# Minibinder changes against a Vibrio YhcH/YjgK/YiaL family protein

Target, a YhcH/YjgK/YiaL family protein from Vibrio: MFTGRWDNLQAYPYIKKNLKHIIQQALKVIEEQTEPGNVVLQPDDVWIEMKHVNTDPADGRMFEIHKQFIDVHVLLAGEEYMGFAHDELVVEDLSLVEHDVYFGSSREGRYVLMKPGELAVFFPGEVHKPQCHLGEASVSLRKAVIKIRQSILQQEQ

Starting binder: MTKEEQLAEAKAEFKPYQKVGKDFSFKHGTDMSDPIARDFYEVMGPILRRMFLEVERLEAEVKALQ

In silico complex, binder last:
Amino acid sequence: MFTGRWDNLQAYPYIKKNLKHIIQQALKVIEEQTEPGNVVLQPDDVWIEMKHVNTDPADGRMFEIHKQFIDVHVLLAGEEYMGFAHDELVVEDLSLVEHDVYFGSSREGRYVLMKPGELAVFFPGEVHKPQCHLGEASVSLRKAVIKIRQSILQQEQ
Amino acid sequence: MTKEEQLAEAKAEFKPYQKVGKDFSFKHGTDMSDPIARDFYEVMGPILRRMFLEVERLEAEVKALQ
């Protein structure tokens, strides 16, 4: 799990160069795209989900993992709490498993505040819960999620 | 048939269903409070899950032979 600013992405030495390259290509598309919807960058392997959504109470959302895809959450407007945990997910719901989503619970959930200009990266197996608020009020968000099949990053140039 | 051949056949069978499910989710989302998404996933959800889990099972079996 990693959080940072997208305008400082090149300065993060622990992020793999080919992952940075894909994120930067996606960020150029995100800057041009104003409407909700999906944009394919590489068929089946890399796409962008542009979202206009509202936050939910953190207690009302399930934790999730992916097994095949990296999530890169890019916040454009609003503020959200990103839930995460270091424990293994207790998988409880497979209703979206065909989309590489495994829902469940963790006893050690924690939250980080995300602001516009920031991104969060979750690798396969990393427990996360996006789109939360901790206060009483729902927050309107404009965000993107970049989906990247992890296996394409294991190939060398 | 070998496990590798079974896996390839299962992937090929799933591919058009996976495309239908992905195309639907790209257009309509997965929010079950939306009646369009609810009606689709009530029918297609169990089919997509079964096919996905079959491929996942065969992938694990092929890996175990390596």

Every structure and binding outcome described here was computed, not measured.

## Trial 1: Lys22Gln and Phe26Arg

Glutamine in place of the binder's Lys22, with arginine in place of Phe26, was likely a setback. On the first helix, Lys22 had formed a salt bridge with target Asp44, while Phe26 lay against target Asn38, Val40 and Trp47. The variant lacked both that lysine and that ring, and could not be placed reliably.

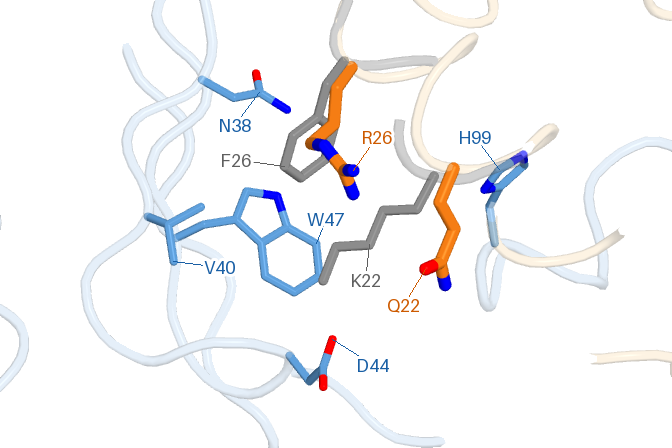
Binder changes Lys22Gln and Phe26Arg near target Asn38, Val40, Asp44, Trp47 and His99, with old side chains gray, new ones orange and target residues blue. In every panel, a dashed line is a polar contact in that particular model; the text follows the consensus of the predictions, so the two can differ.

## Trial 2: Phe26Gly and Leu48Tyr

Adding glycine in place of Phe26 and tyrosine in place of Leu48 was expected to weaken binding. Glycine left no side chain to cover target Val40 and Trp47, while tyrosine enlarged a second-helix residue that had rested on target Glu98. No dependable binding arrangement emerged, and either change could have been responsible.

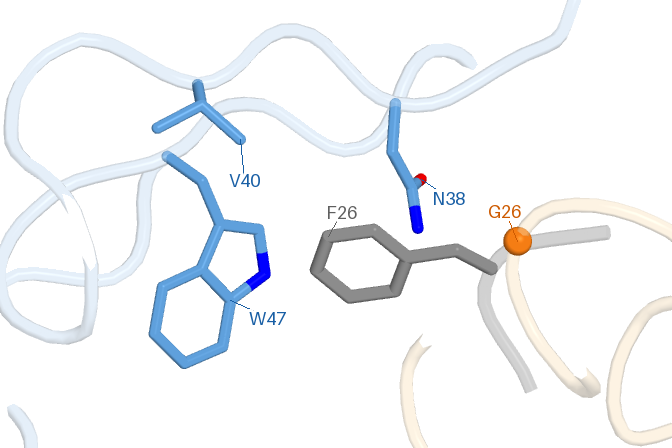
Phe26Gly laid onto the parent's pose, beside target Asn38, Val40 and Trp47.

## Trial 3: Phe14Tyr, Gly21Ser and Ser33Asn

Given tyrosine in place of Phe14, serine in place of Gly21 and asparagine in place of Ser33, the model expected improved binding. The old residues had made little or no target contact. Now the Tyr14 hydroxyl hydrogen-bonded to target Glu98, Ser21 to target Glu98 and His99, and the loop residue Asn33 to target Asp56.

Binder Asp31 also gained a salt bridge with target Arg61 and a hydrogen bond to target Gln131, though it sat near the like-charged target Asp56. Binder Glu56 lost its hydrogen bond to target Tyr102. The new polar pairings probably helped collectively, and all three changes entered the parent sequence.

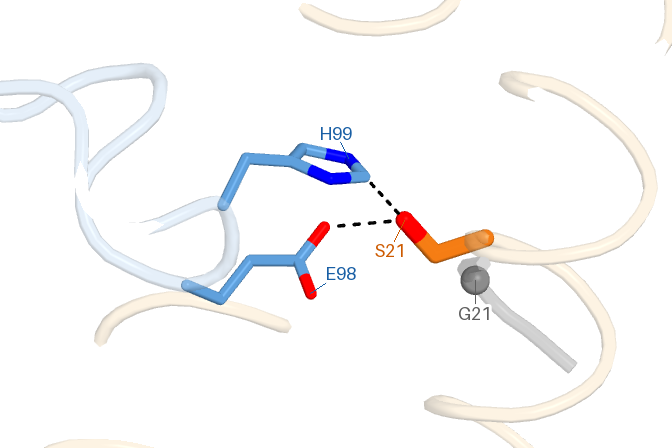
Gly21Ser beside target Glu98 and His99.

## Trial 4: Phe26Thr

According to the prediction, the variant with threonine in place of Phe26 bound far worse than the parent sequence. Its position on the target became uncertain. This lone change suggested that a short, branched side chain could not replace the broad ring against target Asn38, Val40 and Trp47.

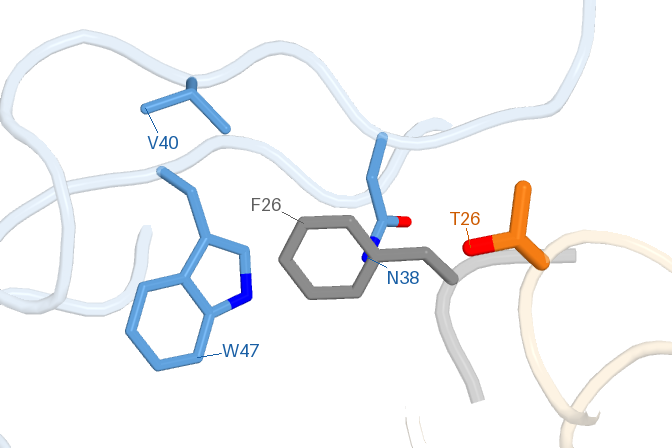
Phe26Thr laid onto the parent's pose, near target Asn38, Val40 and Trp47.

## Trial 5: Ser21Gly, Lys22Phe and Phe26Lys

Glycine in place of Ser21, phenylalanine in place of Lys22 and lysine in place of Phe26 were likely a major setback. Together they removed the hydroxyl serving target Glu98 and His99, the charge facing target Asp44 and the ring on target Val40. No reliable complex was predicted, so swapping lysine and phenylalanine evidently did not rescue those roles.

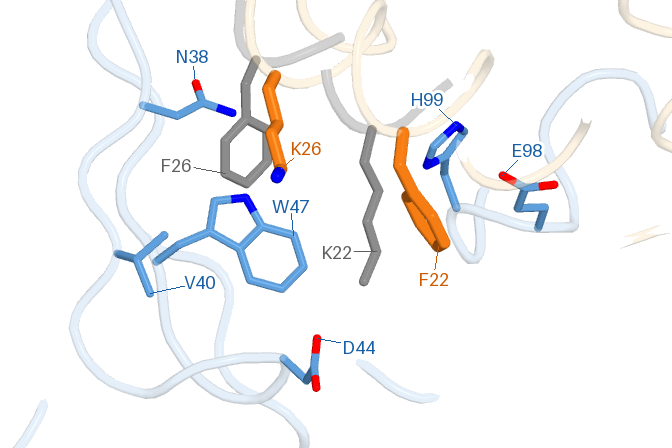
Lys22Phe and Phe26Lys with target Asn38, Val40, Asp44, Trp47, Glu98 and His99.

## Trial 6: Tyr14Phe and Lys22Met

Adding phenylalanine in place of Tyr14 and methionine in place of Lys22 was predicted to weaken binding. Phe14 lacked the hydroxyl that had bonded to target Glu98. Uncharged Met22 gave up the salt bridge with target Asp44 and only grazed target His99. Either lost link to an acidic residue could have explained the decline.

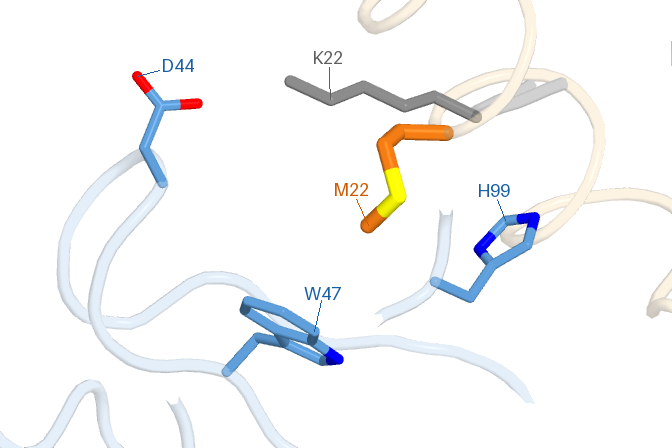
Lys22Met near target Asp44, Trp47 and His99.

## Trial 7: Ala37Val and Leu53Phe

Given valine in place of Ala37 and phenylalanine in place of Leu53, the model expected greatly improved binding. Neither second-helix position had touched the target consistently, and Val37 still did not. Phe53, however, reached target Leu94 and Val97, nonpolar loop residues well suited to an aromatic ring.

In the binder's loop, Met32 settled against target Phe103, and Asn33 hydrogen-bonded to the backbone of target Gly60. Phe53 offered the more direct explanation, but it was not tested alone. Both changes were carried forward.

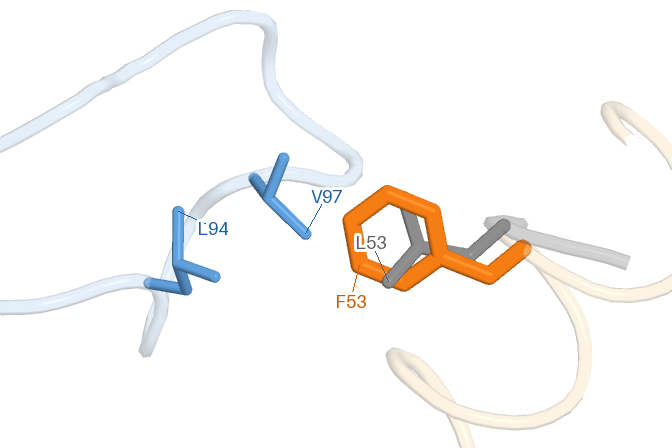
Leu53Phe beside target Leu94 and Val97.

## Trial 8: Ser25Val

According to the prediction, the variant with valine in place of Ser25 bound better than the parent sequence. Serine had only brushed target His99, whereas valine packed against it, plausibly because its methyl groups covered more of the ring. Binder Thr30 shifted from His99 to target Leu96. Binder Asp31 lost its bond to target Gln131, and binder Asn33 its packing against target Asp56. Val25 joined the parent sequence.

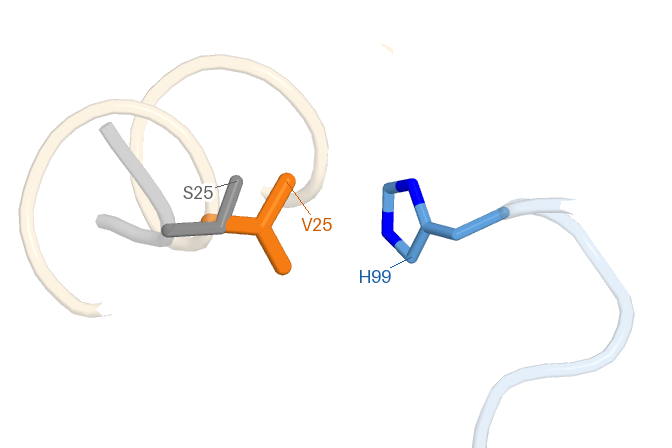
Ser25Val next to target His99.

## Trial 9: Arg49Lys

Lysine in place of Arg49 was likely a wash. Both second-helix residues leaned on target Leu94, presumably through the hydrocarbon stretch they have in common. Binder Thr30 picked up contact with target Val101 to no clear benefit, and Arg49 stayed.

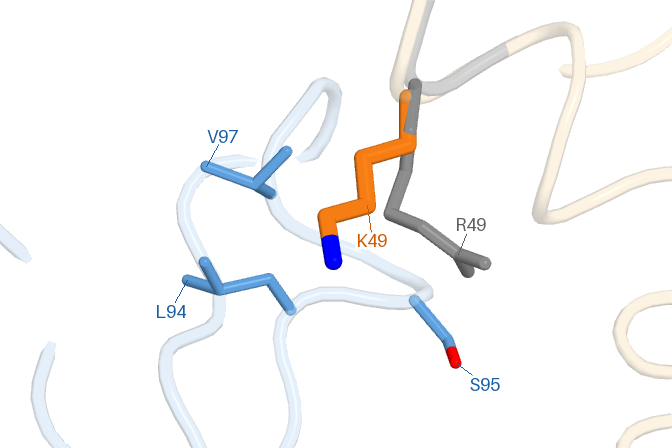
Arg49Lys near target Leu94, Ser95 and Val97.

## Trial 10: Tyr41Gly

Adding glycine in place of Tyr41 was expected to leave binding about the same. On the second helix, tyrosine had packed against target Leu96 and hydrogen-bonded to target His99, whereas glycine merely skimmed target Ser95 and Leu96. Binder Phe26 gained a backbone hydrogen bond to target Asn38 and renewed contact with target Val40, and binder Thr30 reached target Val101. These gains may have offset the loss. The change was not adopted.

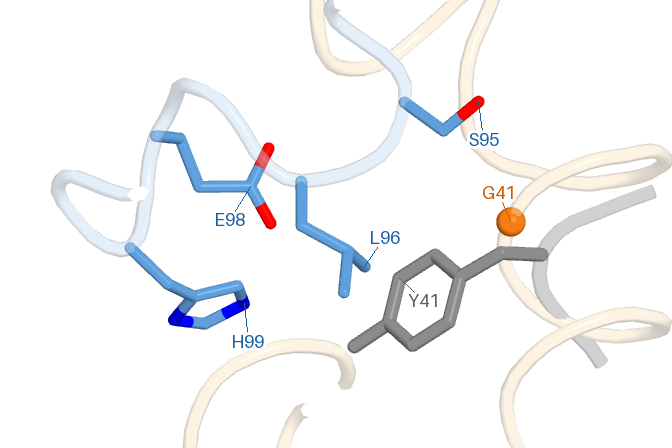
Tyr41Gly with target Ser95, Leu96, Glu98 and His99.

## Trial 11: Phe52Met

Given methionine in place of Phe52, the model expected diminished binding. Methionine kept the second helix's contacts with target Val97 and Glu98, but neighboring Phe53 lost its hold on target Leu94 and Val97. Binder Arg49 gained a backbone bond to Leu94 and contact with Val97, apparently not enough to compensate. The rigid Phe52 ring may have helped position its neighbor.

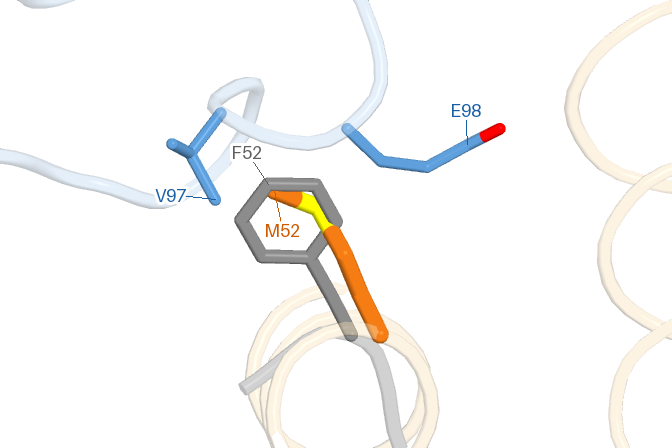
Phe52Met against target Val97 and Glu98.

## Trial 12: Ser21Ala, Phe26Gln and Met32Asp

According to the prediction, the variant with alanine in place of Ser21, glutamine in place of Phe26 and aspartate in place of Met32 bound far worse than the parent sequence. It had no well-defined placement. The hydroxyl for target Glu98 and His99 and the ring on target Asn38 were gone, and a charge replaced the methionine nestled against nonpolar target Leu96 and Phe103. Any of these could have contributed.

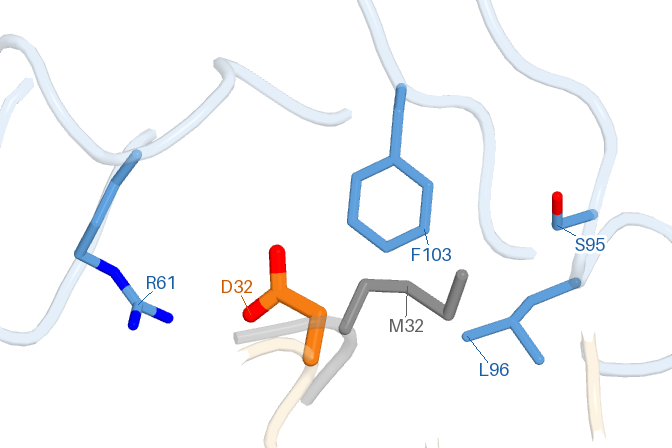
Met32Asp laid onto the parent's pose, near target Arg61, Ser95, Leu96 and Phe103.

## Trial 13: Ser21Ile

Isoleucine in place of Ser21 was likely a large setback. It packed against target Glu98 but could not reproduce serine's hydrogen bonds to Glu98 and His99. Binder Tyr41 also lost its bond to target His99, and binder Phe53 its contact with target Val97, despite scattered gains elsewhere. A bulky, nonpolar group seemed ill suited to this polar site.

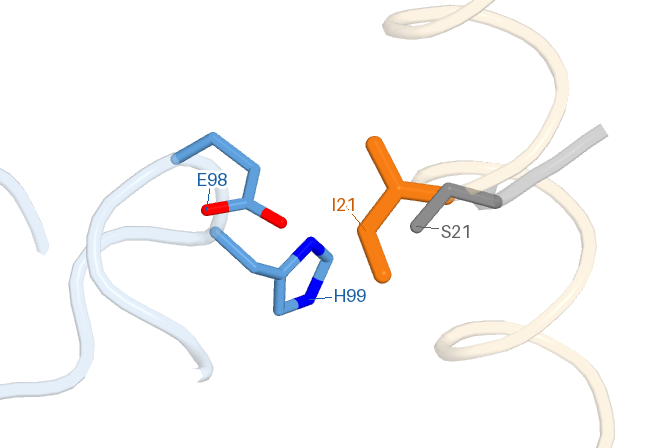
Ser21Ile beside target Glu98 and His99.

## Trial 14: Asp31Gln and Leu48Tyr

Adding glutamine in place of Asp31 and tyrosine in place of Leu48 was predicted to weaken binding. Gln31 removed the like-charge approach to target Asp56, but traded the salt bridge with target Arg61 for a hydrogen bond and packing. Tyr48 rested on target Glu98 as leucine had. The salt bridge may have outweighed the repulsion, although tyrosine's bulk could also have hurt.

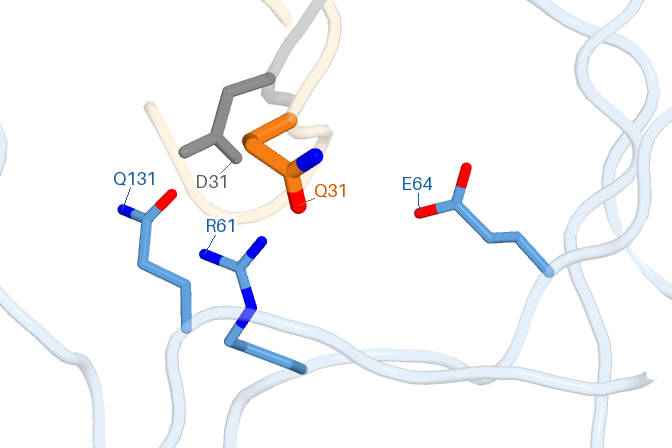
Asp31Gln near target Arg61, Glu64 and Gln131.

## Trial 15: Val25Tyr, Asn33Gly and Phe53Lys

Given tyrosine in place of Val25, glycine in place of Asn33 and lysine in place of Phe53, the model expected sharply diminished binding. No trustworthy arrangement was found. Tyrosine may have crowded target His99, glycine lacked the amide that bonded to target Asp56 and Gly60, and lysine brought charge to nonpolar target Leu94 and Val97. Their effects could not be separated.

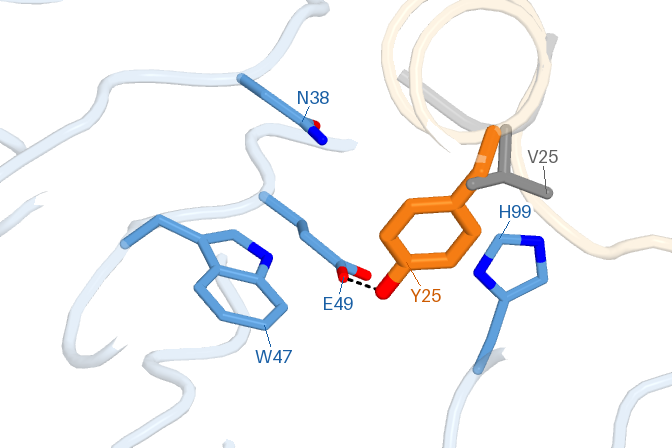
Val25Tyr with target Asn38, Trp47, Glu49 and His99.

## Trial 16: Tyr14Phe and Ser21Gly

According to the prediction, the variant with phenylalanine in place of Tyr14 and glycine in place of Ser21 bound worse than the parent sequence. Position 14 made only marginal contact with target Glu98 both before and after. Gly21 forfeited the hydrogen bonds to target Glu98 and His99, making it the likelier cause.

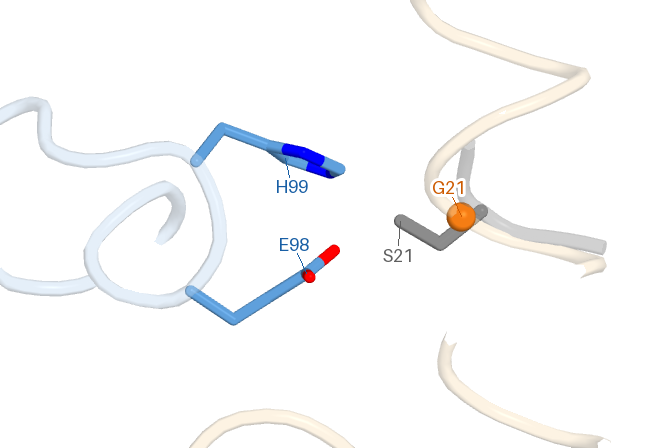
Ser21Gly near target Glu98 and His99.

## Trial 17: Val25Glu, Phe26Ser and Asn33Tyr

Glutamate in place of Val25, serine in place of Phe26 and tyrosine in place of Asn33 were likely a severe setback. Glu25 still touched target His99 but brought negative charge close to target Glu49. Ser26 lost contact with target Asn38, and binder Thr30 left target Leu96 for His99. Tyr33 dropped the bond to target Asp56 but bonded to the backbones of target Gly60 and Met62, and packed on Gly60 and Arg61. Repulsion and the missing ring plausibly outweighed those gains.

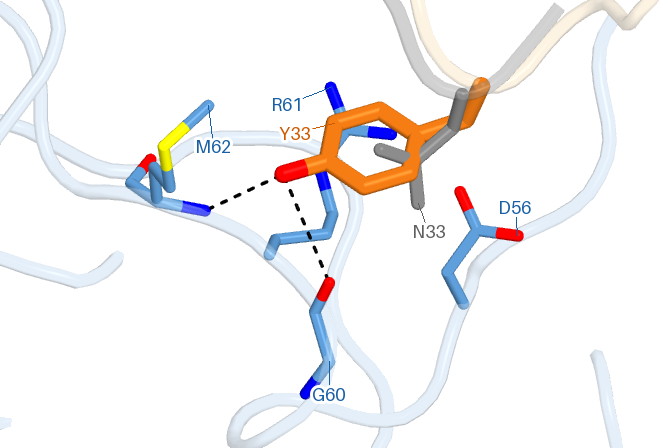
Asn33Tyr with target Asp56, Gly60, Arg61 and Met62.

## Trial 18: Tyr41Ala and Arg49Met

Adding alanine in place of Tyr41 and methionine in place of Arg49 was expected to tighten binding. Ala41 kept contact with target Leu96 while giving up the hydrogen bond to target His99. Met49, uncharged and flexible, lay against target Ser95 as well as Leu94.

As with Gly41, binder Phe26 gained a backbone bond to target Asn38 and binder Thr30 reached target Val101, hinting that a smaller residue let the binder settle differently. Binder Asn33 also packed against target Asp56 again. Both changes were kept, with their individual contributions unresolved.

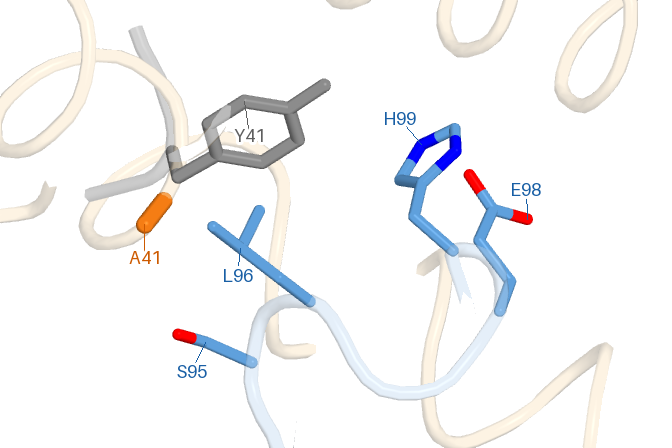
Tyr41Ala near target Ser95, Leu96, Glu98 and His99.

## The resulting design

The trial 18 variant was the best overall, with a confidently modelled interface and far better predicted binding than the start. It carried Tyr14, Ser21, Val25, Asn33, Val37, Ala41, Met49 and Phe53.

Final binder: MTKEEQLAEAKAEYKPYQKVSKDFVFKHGTDMNDPIVRDFAEVMGPILMRMFFEVERLEAEVKALQ

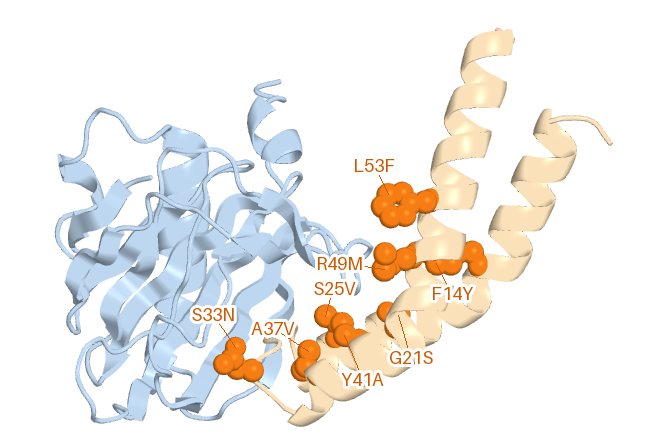
The final complex, with the target pale blue, the binder pale orange and side chains differing from the start as orange spheres.

## What this target wants from a binder

The predictions favored nonpolar coverage of the target's loop around Leu94, Leu96 and Val97, supplied by binder Met32, Met49, Phe52 and Phe53. Position 41 tolerated a small residue. Binder Val25 suited target His99, and every variant lacking the Phe26 ring near target Asn38 and Val40 fared worse.

Among polar contacts, the clearest predicted preference was a small hydroxyl side chain at binder position 21, for target Glu98 and His99. Evidence from combined changes also favored binder Lys22 opposite target Asp44, Asp31 opposite Arg61, Tyr14 near Glu98 and Asn33 near Asp56 and Gly60.

The predictions argued against nonpolar bulk at binder position 21 and against giving up the rings at 26 and 52. More tentatively, they discouraged negative charge at 25 or 32 and positive charge at 53.